Biochemist: The target is Orf85. What site are we looking at?

Structural biologist: A helix and neighbouring strands and loops, mixing acidic side chains with hydrophobic ones. All structures and binding changes here are computed, with none confirmed by measurement.

Biochemist: The target sequence is: MKVKLFEESASKYLEDAINDFLEKEGPLTIEKIKYQVTPWDMGDSGLAFSALMIYEKYDRDEMNYEFKDVIDE

The starting antibody Fv is: VH: QVQLVQSGAEVKKPGSSVKVSCKASGYTFSIYGISWVRQAPGQGLEWMGRIILYYGTTNYAQKFQGRVTITADKSTSTAYMELSSLRSEDTAVYYCARNKHPFEQRIVLGYWGQGTTVTVSS VL: QSVLTQPPSASGTPGQRVTISCSGSSSKIGKRGINWYQQLPGTAPKLLIYDDDERDRGVPDRFSGSKSGTSASLAISGLQSEDEADYYCAAYDYHLEALVFGGGIKLTVL

Here is the predicted structure of the unmutated complex.
């Protein structure tokens, strides 16, 4: 079980970050994504767009093998 | 009022190390990323790495992995870049730069220090 | 490998509109916010445009950014002598977790 935190200044860039991570990592199972938008005010102001992804990473050959066994039965 | 003031010029011998400082003021230091970017004479910009204290993270360009160390001291609002095993091709102007937005992992360099010239000569 | 390609130079005369290009793979140019930096001779770079087309604070509206397909562009209308500088495009690469600069383009104002 692994976690990845994403945080960006706009929802578009948060989406880009998540999709690029999925592309880079290849096969994985997403257990949960927690999404949050948090206002901040520290002299300037804005929104923080955050996602915490909880996932498992599988070897593609290993995943395909397990899937075939289940389906063939 | 955001200011990044860097340490003075350095002359170094090959094989030594250099540590450049970047003192920040006018904002909440820990929530913005600080990057280091260098520029060799007559050449383009090259991103070296960054630190974000709020995330407790550092990231380095692969070219510099193992030679660069970026640190920060929150109590003095100062970031540091140390480059080891210096070679003549490390002769460059080294800039610190603050990210435009806080709470952001992507890099957009909104504010820049004045630069620090490091000369590596035999 | 992330590569942003810029022509080495461009020129124009005062009052002219010039366009400076930046190209890369469609996945880099199409999905990522392209930023533009100006570097006047002997000075630190300055952010001009971020997120493809957003001007940074204090940047005149004669500077504009755009992106189409595999190419991003910085347009400078009403060219002035103080616009003579090096211009860099840049993008954040989420795979490398790194900022990537183009090679830069020297703009000469004649």
């Amino acid at each position: 079980m692994k976690v990845k935190l994403f945080e960006e200044s706009a929802s578009k860039y948060l989406e880009d970050a998540i999709n690029d991570f999925l592309e880079k990592e290849g096969p994985l199972t997403i257990e949960k994504i927690k999404y949050q938008v948090t206002p901040w005010d520290m002299g300037d102001s804005g929104l923080a767009f955050s996602a915490l992804m909880i996932y498992e990473k599988y070897d593609r050959d290993e995943m395909n093998y397990e899937f075939k066994d289940v389906i063939d039965e | 009022q955001v200011q990044l003031v860097q340490s003075g010029a350095e002359v170094k011998k090959p094989g030594s190390s250099v540590k450049v400082s970047c003192k920040a003021s006018g904002y909440t230091f820990s929530i913005y990323g600080i990057s280091w970017v260098r520029q060799a004479p007559g050449q383009g910009l090259e991103w070296m790495g960054r630190i974000i204290l709020y995330y407790g993270t550092t990231n380095y360009a692969q070219k510099f992995q193992g030679r660069v160390t970026i640190t920060a001291d929150k109590s003095t609002s100062t970031a540091y870049m140390e480059l080891s095993s210096l070679r003549s091709e490390d002769t460059a102007v080294y800039y610190c730069a603050r990210n435009k937005h806080p709470f952001e992992q992507r890099i957009v360099l909104g504010y820049w220090g004045q630069g620090t010239t490091v000369t590596v000569s035999s | 490998q992330s590569v942003l390609t810029q022509p080495p130079s461009a020129s124009g005369t005062p009052g002219q509109r010039v366009t400076i290009s930046c190209s890369g793979s469609s996945s880099k140019i199409g999905k990522r916010g392209i930023n533009w930096y100006q570097q006047l001779p002997g000075t630190a770079p300055k952010l001009l445009i971020y997120d493809d087309d957003e001007r940074d604070r204090g940047v005149p509206d004669r500077f504009s950014g755009s992106k189409s397909g595999t190419s991003a562009s910085l347009a400078i209308s009403g060219l002035q002598s103080e616009d003579e500088a090096d211009y860099y495009c840049a993008a954040y690469d989420y795979h490398l977790e790194a900022l990537v600069f183009g090679g830069g383009i020297k703009l000469t104002v004649l």

H: and L: mark its heavy and light chains, each numbered sequentially; unprefixed residues are the target's.

H:Phe103 rests against Glu7, Trp40 and Met42, while H:Glu104 hydrogen-bonds to Ser9 near Glu8. Does H:Phe103Asn/H:Glu104Arg make a better binder?

Structural biologist: No, a far worse one is predicted, with no reliable placement on the target. Losing the aromatic ring may matter, but the two mutations can't be separated.

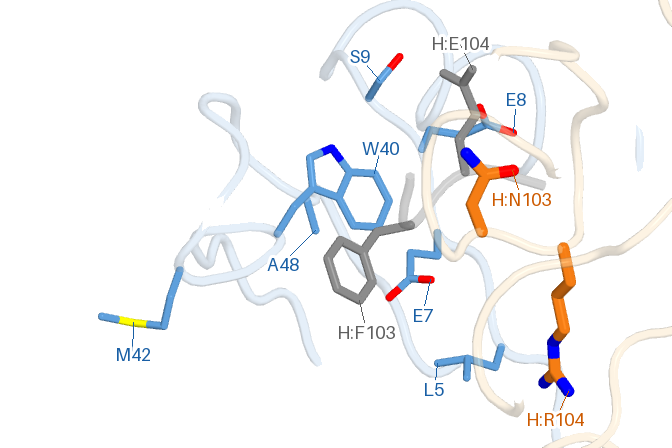
H:Phe103Asn/H:Glu104Arg near Glu7, Ser9 and Trp40, with old side chains gray, new ones orange and target residues blue. Here and below, any dashes link polar atoms that lie close in one sampled model; some don't hold up in repeat predictions, and the text doesn't count them.

Biochemist: H:Pro102 lies against Trp40, and H:Gln105 hydrogen-bonds to Glu7's backbone. Is H:Pro102Leu/H:Gln105Arg an upgrade?

Structural biologist: No, a large predicted downgrade. The complex is too uncertain to read contacts from, though proline's rigidity may help shape this loop, CDR-H3.

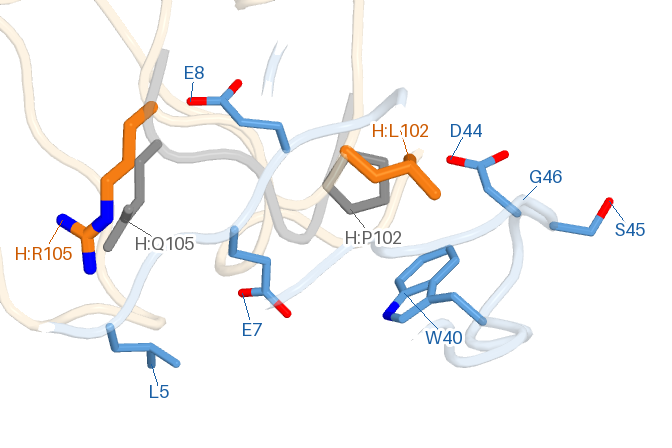
H:Pro102Leu/H:Gln105Arg near Glu7, Glu8 and Trp40.

Biochemist: L:His95 hydrogen-bonds to Asp20's backbone and contacts Lys24. How does L:His95Gln alter recognition?

Structural biologist: Predicted recognition is essentially unchanged. Glutamine makes the same contacts, so either polar side chain seems to serve. The starting design stays.

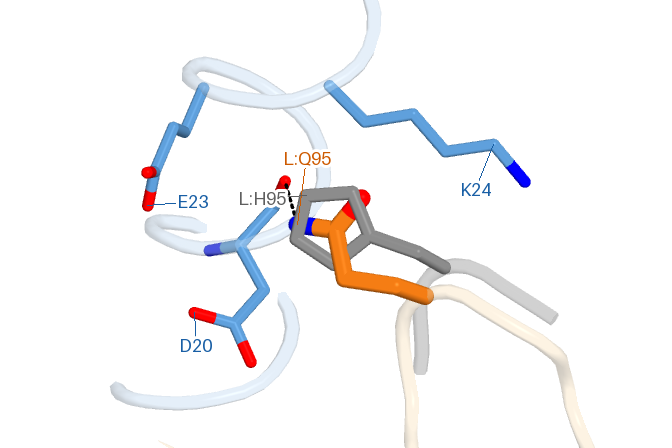
L:His95Gln beside Asp20, Glu23 and Lys24.

Biochemist: H:Tyr54 grazes Glu7, and L:Arg32 forms a salt bridge with Asp20. How does H:Tyr54His/L:Arg32Tyr affect the favourability of binding?

Structural biologist: It goes up in the prediction, making this the best design so far. H:His54 hydrogen-bonds to Glu7. L:Tyr32 lies along the helix over Tyr13, Asp16 and Ala17, hydrogen-bonding to Asp20 and the backbone of Asp16 and Ala17. That broader fit plausibly outweighs a salt bridge, although either mutation could contribute.

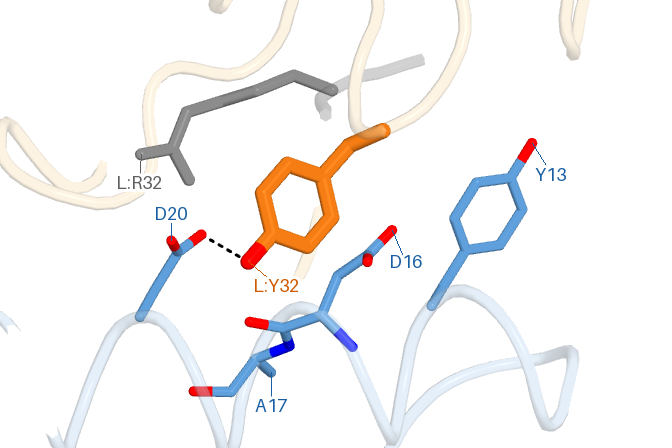
L:Arg32Tyr beside Tyr13, Asp16, Ala17 and Asp20.

Biochemist: In that design, H:Phe103 touches Glu7, Trp40 and Ala48, and H:Glu104 still bonds to Ser9. What does H:Phe103Tyr/H:Glu104Ala do to affinity?

Structural biologist: It reduces predicted affinity. Tyrosine keeps the ring's contacts, while alanine touches Glu8 and gives up Ser9. Losing that hydrogen bond may cost more than relieving repulsion with Glu8 gains, but tyrosine's added hydroxyl could also be responsible.

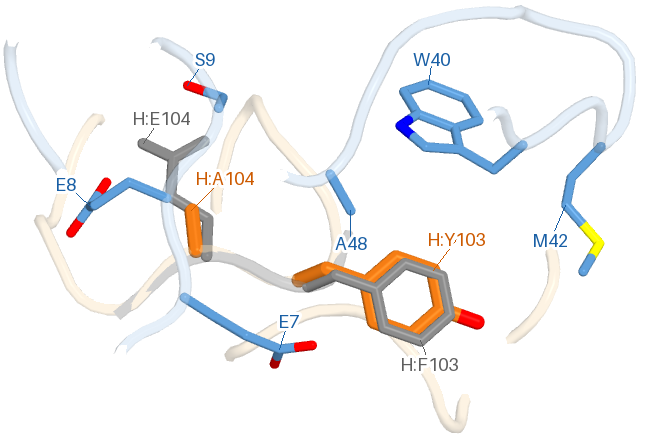
H:Phe103Tyr/H:Glu104Ala near Glu8, Ser9, Trp40 and Ala48.

Biochemist: With H:Pro102 on Trp40 and L:Tyr32 on the helix, does H:Pro102Leu/L:Tyr32Glu make a better binder?

Structural biologist: No, a much worse one is expected, and no dependable binding arrangement emerges. Glutamate could be repelled by Asp16 and Asp20, and the proline is lost too.

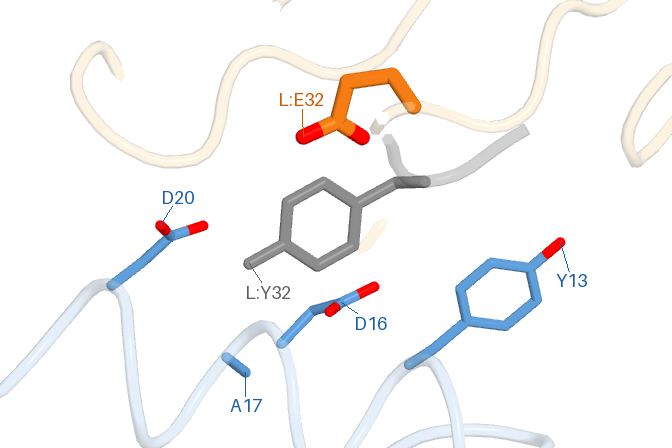
L:Tyr32Glu overlaid on the earlier design's pose, beside Tyr13, Asp16 and Asp20.

Biochemist: At those same Trp40 and helix contacts, is H:Pro102Ala/L:Tyr32Pro an upgrade?

Structural biologist: No, a steep computed downgrade, again without a trustworthy pose. Alanine may loosen CDR-H3, while proline at L:32 lacks tyrosine's reach and could distort its own loop.

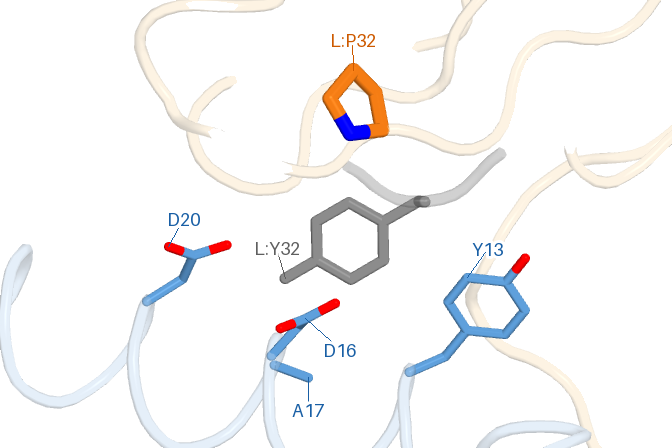
L:Tyr32Pro overlaid on the earlier design's pose, beside Tyr13, Ala17 and Asp20.

Biochemist: L:Tyr94 sits against Ala17, Asp20 and Phe21. How does L:Tyr94Lys alter recognition?

Structural biologist: Modelled recognition worsens. Lysine only skims Ala17 and Asp20 and loses Phe21. Despite the nearby acid, a positive charge apparently can't replace the ring's packing.

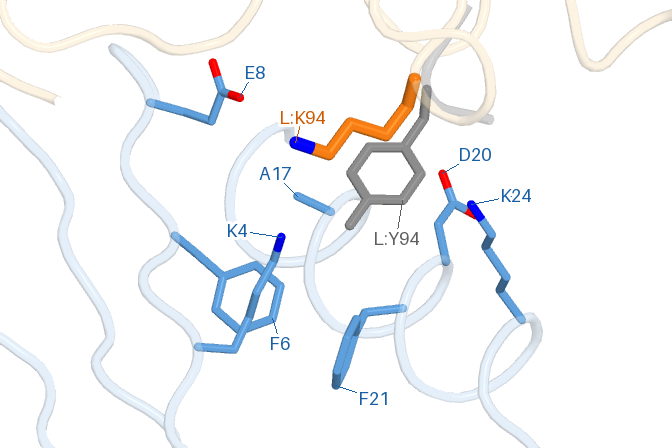
L:Tyr94Lys near Ala17, Asp20 and Phe21.

Biochemist: And how does L:Tyr94Asp, replacing the same ring, affect the favourability of binding?

Structural biologist: It is predicted to fall sharply. Aspartate loses the packing and puts a negative charge near Asp20, so repulsion probably compounds the loss.

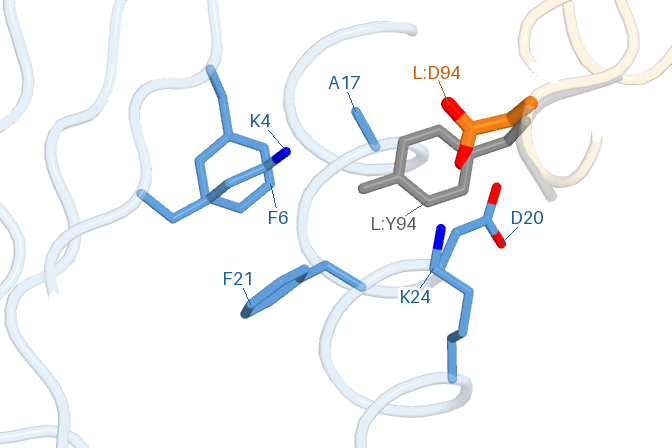
L:Tyr94Asp near Ala17, Asp20 and Phe21.

Biochemist: H:Phe103 contacts Glu7, Trp40 and Ala48; L:Lys31 touches Asp16 and forms a salt bridge with Asp20. What does H:Phe103Pro/L:Lys31Arg do to affinity?

Structural biologist: It lowers expected affinity. Arginine bridges to both aspartates, but proline merely brushes Glu7 and Glu8, leaving Trp40 and Ala48. The lost aromatic packing probably outweighs the extra salt bridge, though arginine's own effect is unknown.

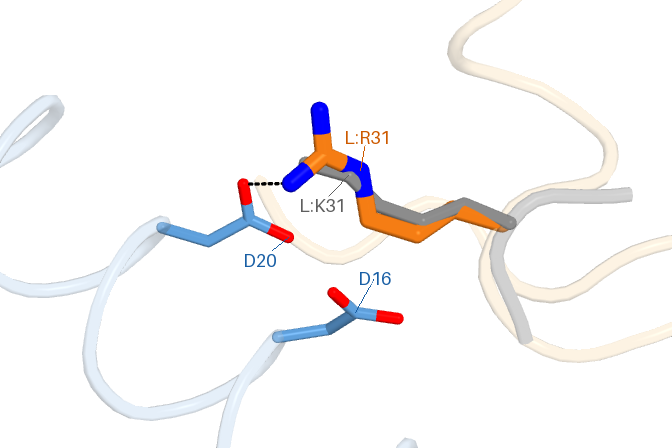
L:Lys31Arg beside Asp16 and Asp20.

Biochemist: H:Ile31 leans on Met42. Does H:Ile31Val make a better binder?

Structural biologist: Yes, it is predicted to, and this becomes the best design so far. Valine keeps Met42, which now also meets H:Tyr32 and H:Pro102. The smaller side chain may let its neighbours close in. Other contacts disappear, including H:His54's bond to Glu7, so that explanation is partial.

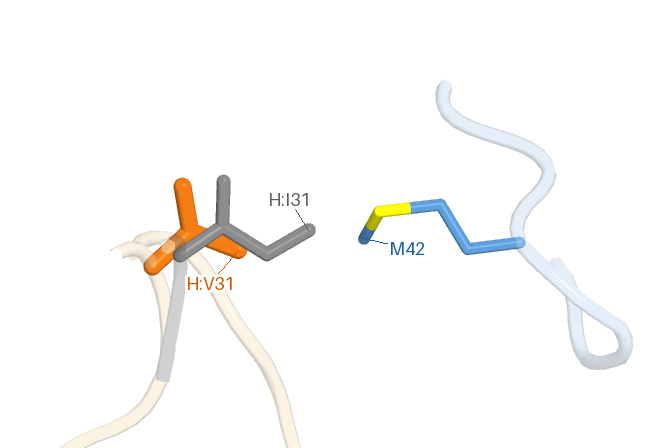
H:Ile31Val beside Met42.

Biochemist: H:Tyr55 touches Leu5 and hydrogen-bonds to Glu7, while L:Tyr94 covers Ala17, Asp20 and Phe21. Is adding H:Tyr55Leu/L:Tyr94Phe an upgrade?

Structural biologist: Yes, a predicted upgrade, and both carry forward. Phenylalanine keeps those helix contacts, suggesting the hydroxyl is dispensable there. Leucine hardly reaches Glu7, but H:His54 regains its bond to that residue and H:Gln105 packs against it again. The contacts don't settle which mutation helps.

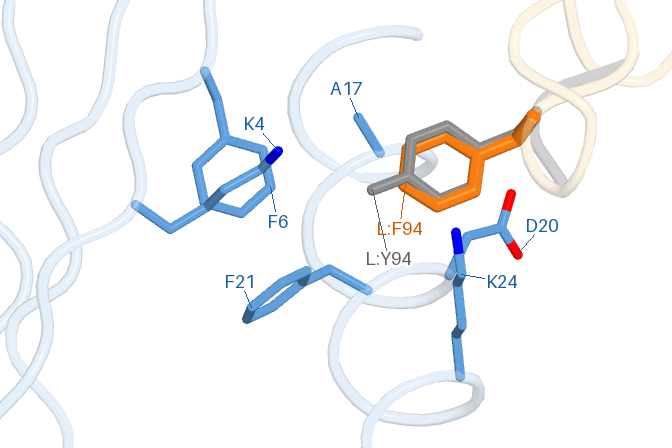
L:Tyr94Phe near Ala17, Asp20 and Phe21.

Biochemist: So H:Leu55 just grazes Glu7, while H:Gln105 lies against Phe6 and Glu7 and bonds to Glu7's backbone. How does H:Leu55Lys/H:Gln105Ser alter recognition?

Structural biologist: Recognition worsens in the model. Lysine scarcely engages Glu7 despite their opposite charges, and serine keeps only the bond between backbones. H:Arg106 also loses its salt bridge with Glu8. Shortening the glutamine may be the cost, but this pair can't establish that.

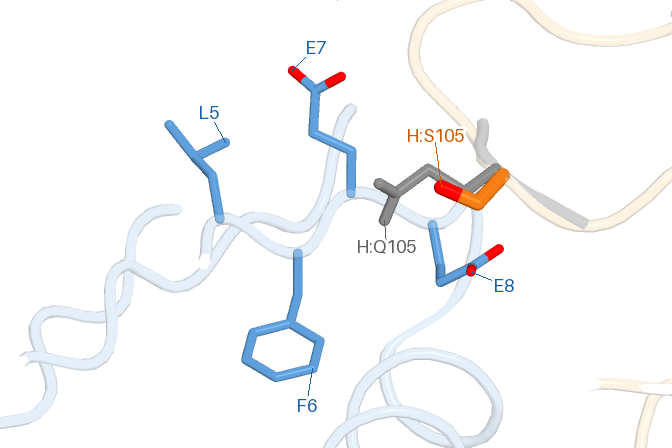
H:Gln105Ser, from the paired mutation, beside Phe6, Glu7 and Glu8.

Biochemist: L:Tyr32 packs and hydrogen-bonds along the helix, and L:Asp51 hydrogen-bonds to Tyr13. How does L:Tyr32Phe/L:Asp51Gly affect the favourability of binding?

Structural biologist: Computed favourability goes down. Phenylalanine preserves the packing without the hydrogen bonds, glycine nearly loses touch with Tyr13, and the H:Arg106 salt bridge goes again. Polar contacts with the helix seem valuable, though neither mutation is isolated.

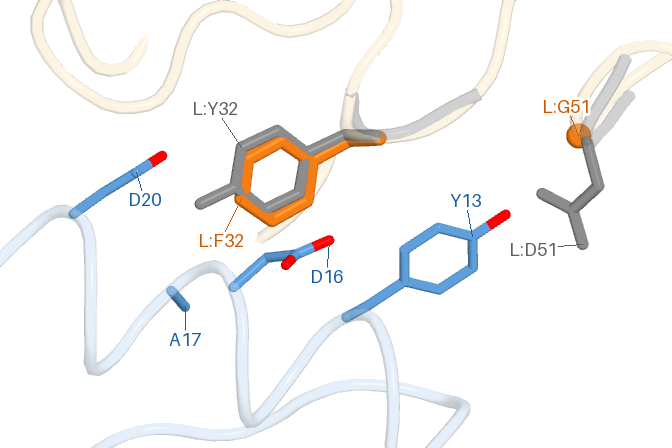
L:Tyr32Phe/L:Asp51Gly beside Tyr13, Asp16, Ala17 and Asp20.

Biochemist: What does H:Gln105Ser alone, at the contact with Phe6 and Glu7, do to affinity?

Structural biologist: It reduces predicted affinity. Here serine keeps the hydrogen bonds to Glu7's backbone, yet the packing against Phe6 and Glu7 and the H:Arg106 salt bridge vanish, as in the earlier serine design. Glutamine's length probably helps seat the loop along the strand.

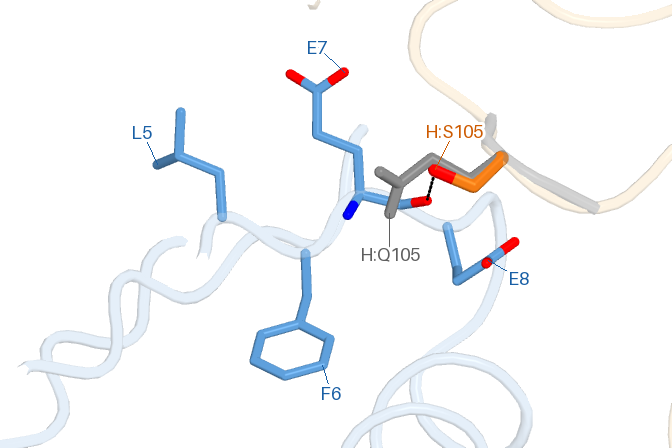
H:Gln105Ser alone, beside Phe6, Glu7 and Glu8.

Biochemist: Which design ranks best overall?

Structural biologist: The one carrying H:Ile31Val/H:Tyr54His/H:Tyr55Leu/L:Arg32Tyr/L:Tyr94Phe, predicted to bind far better than the start.

Its sequence is: VH: QVQLVQSGAEVKKPGSSVKVSCKASGYTFSVYGISWVRQAPGQGLEWMGRIILHLGTTNYAQKFQGRVTITADKSTSTAYMELSSLRSEDTAVYYCARNKHPFEQRIVLGYWGQGTTVTVSS VL: QSVLTQPPSASGTPGQRVTISCSGSSSKIGKYGINWYQQLPGTAPKLLIYDDDERDRGVPDRFSGSKSGTSASLAISGLQSEDEADYYCAAYDFHLEALVFGGGIKLTVL

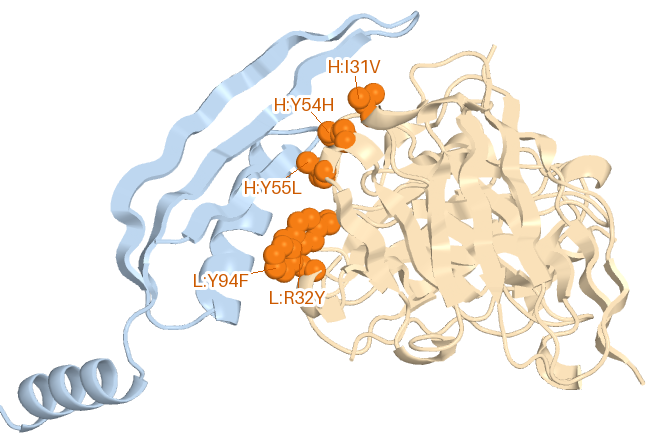
The whole final complex, with the target pale blue, the binder pale orange and side chains that differ from the start as orange spheres.

Biochemist: What does this target want from a binder?

Structural biologist: On the helix, the predictions favour two aromatic rings: tyrosine at L:32, which both packs and hydrogen-bonds, and phenylalanine or tyrosine at L:94, against Ala17 and Phe21. Around them, L:Lys31 pairs with Asp20, L:Asp51 bonds to Tyr13, and L:95 accepts histidine or glutamine.

Along the strands and loops, they favour keeping CDR-H3 intact: H:Pro102 and H:Phe103 on Trp40, H:Glu104 at Ser9, H:Gln105 along Phe6 and Glu7, and H:Arg106 paired with Glu8. Of these, only H:Gln105 has the support of a single mutation. Nearby, a compact valine at H:31 suits Met42, and H:His54 offers Glu7 a hydrogen bond.

The predictions argue against a charge in place of the L:94 ring and against shortening H:Gln105 to serine. Less certainly, since those mutations come in pairs, they also disfavour removing H:Pro102, the H:103 ring or the hydrogen bonds to the helix. Acidic as this site is, added positive charge appears to be no substitute for close packing.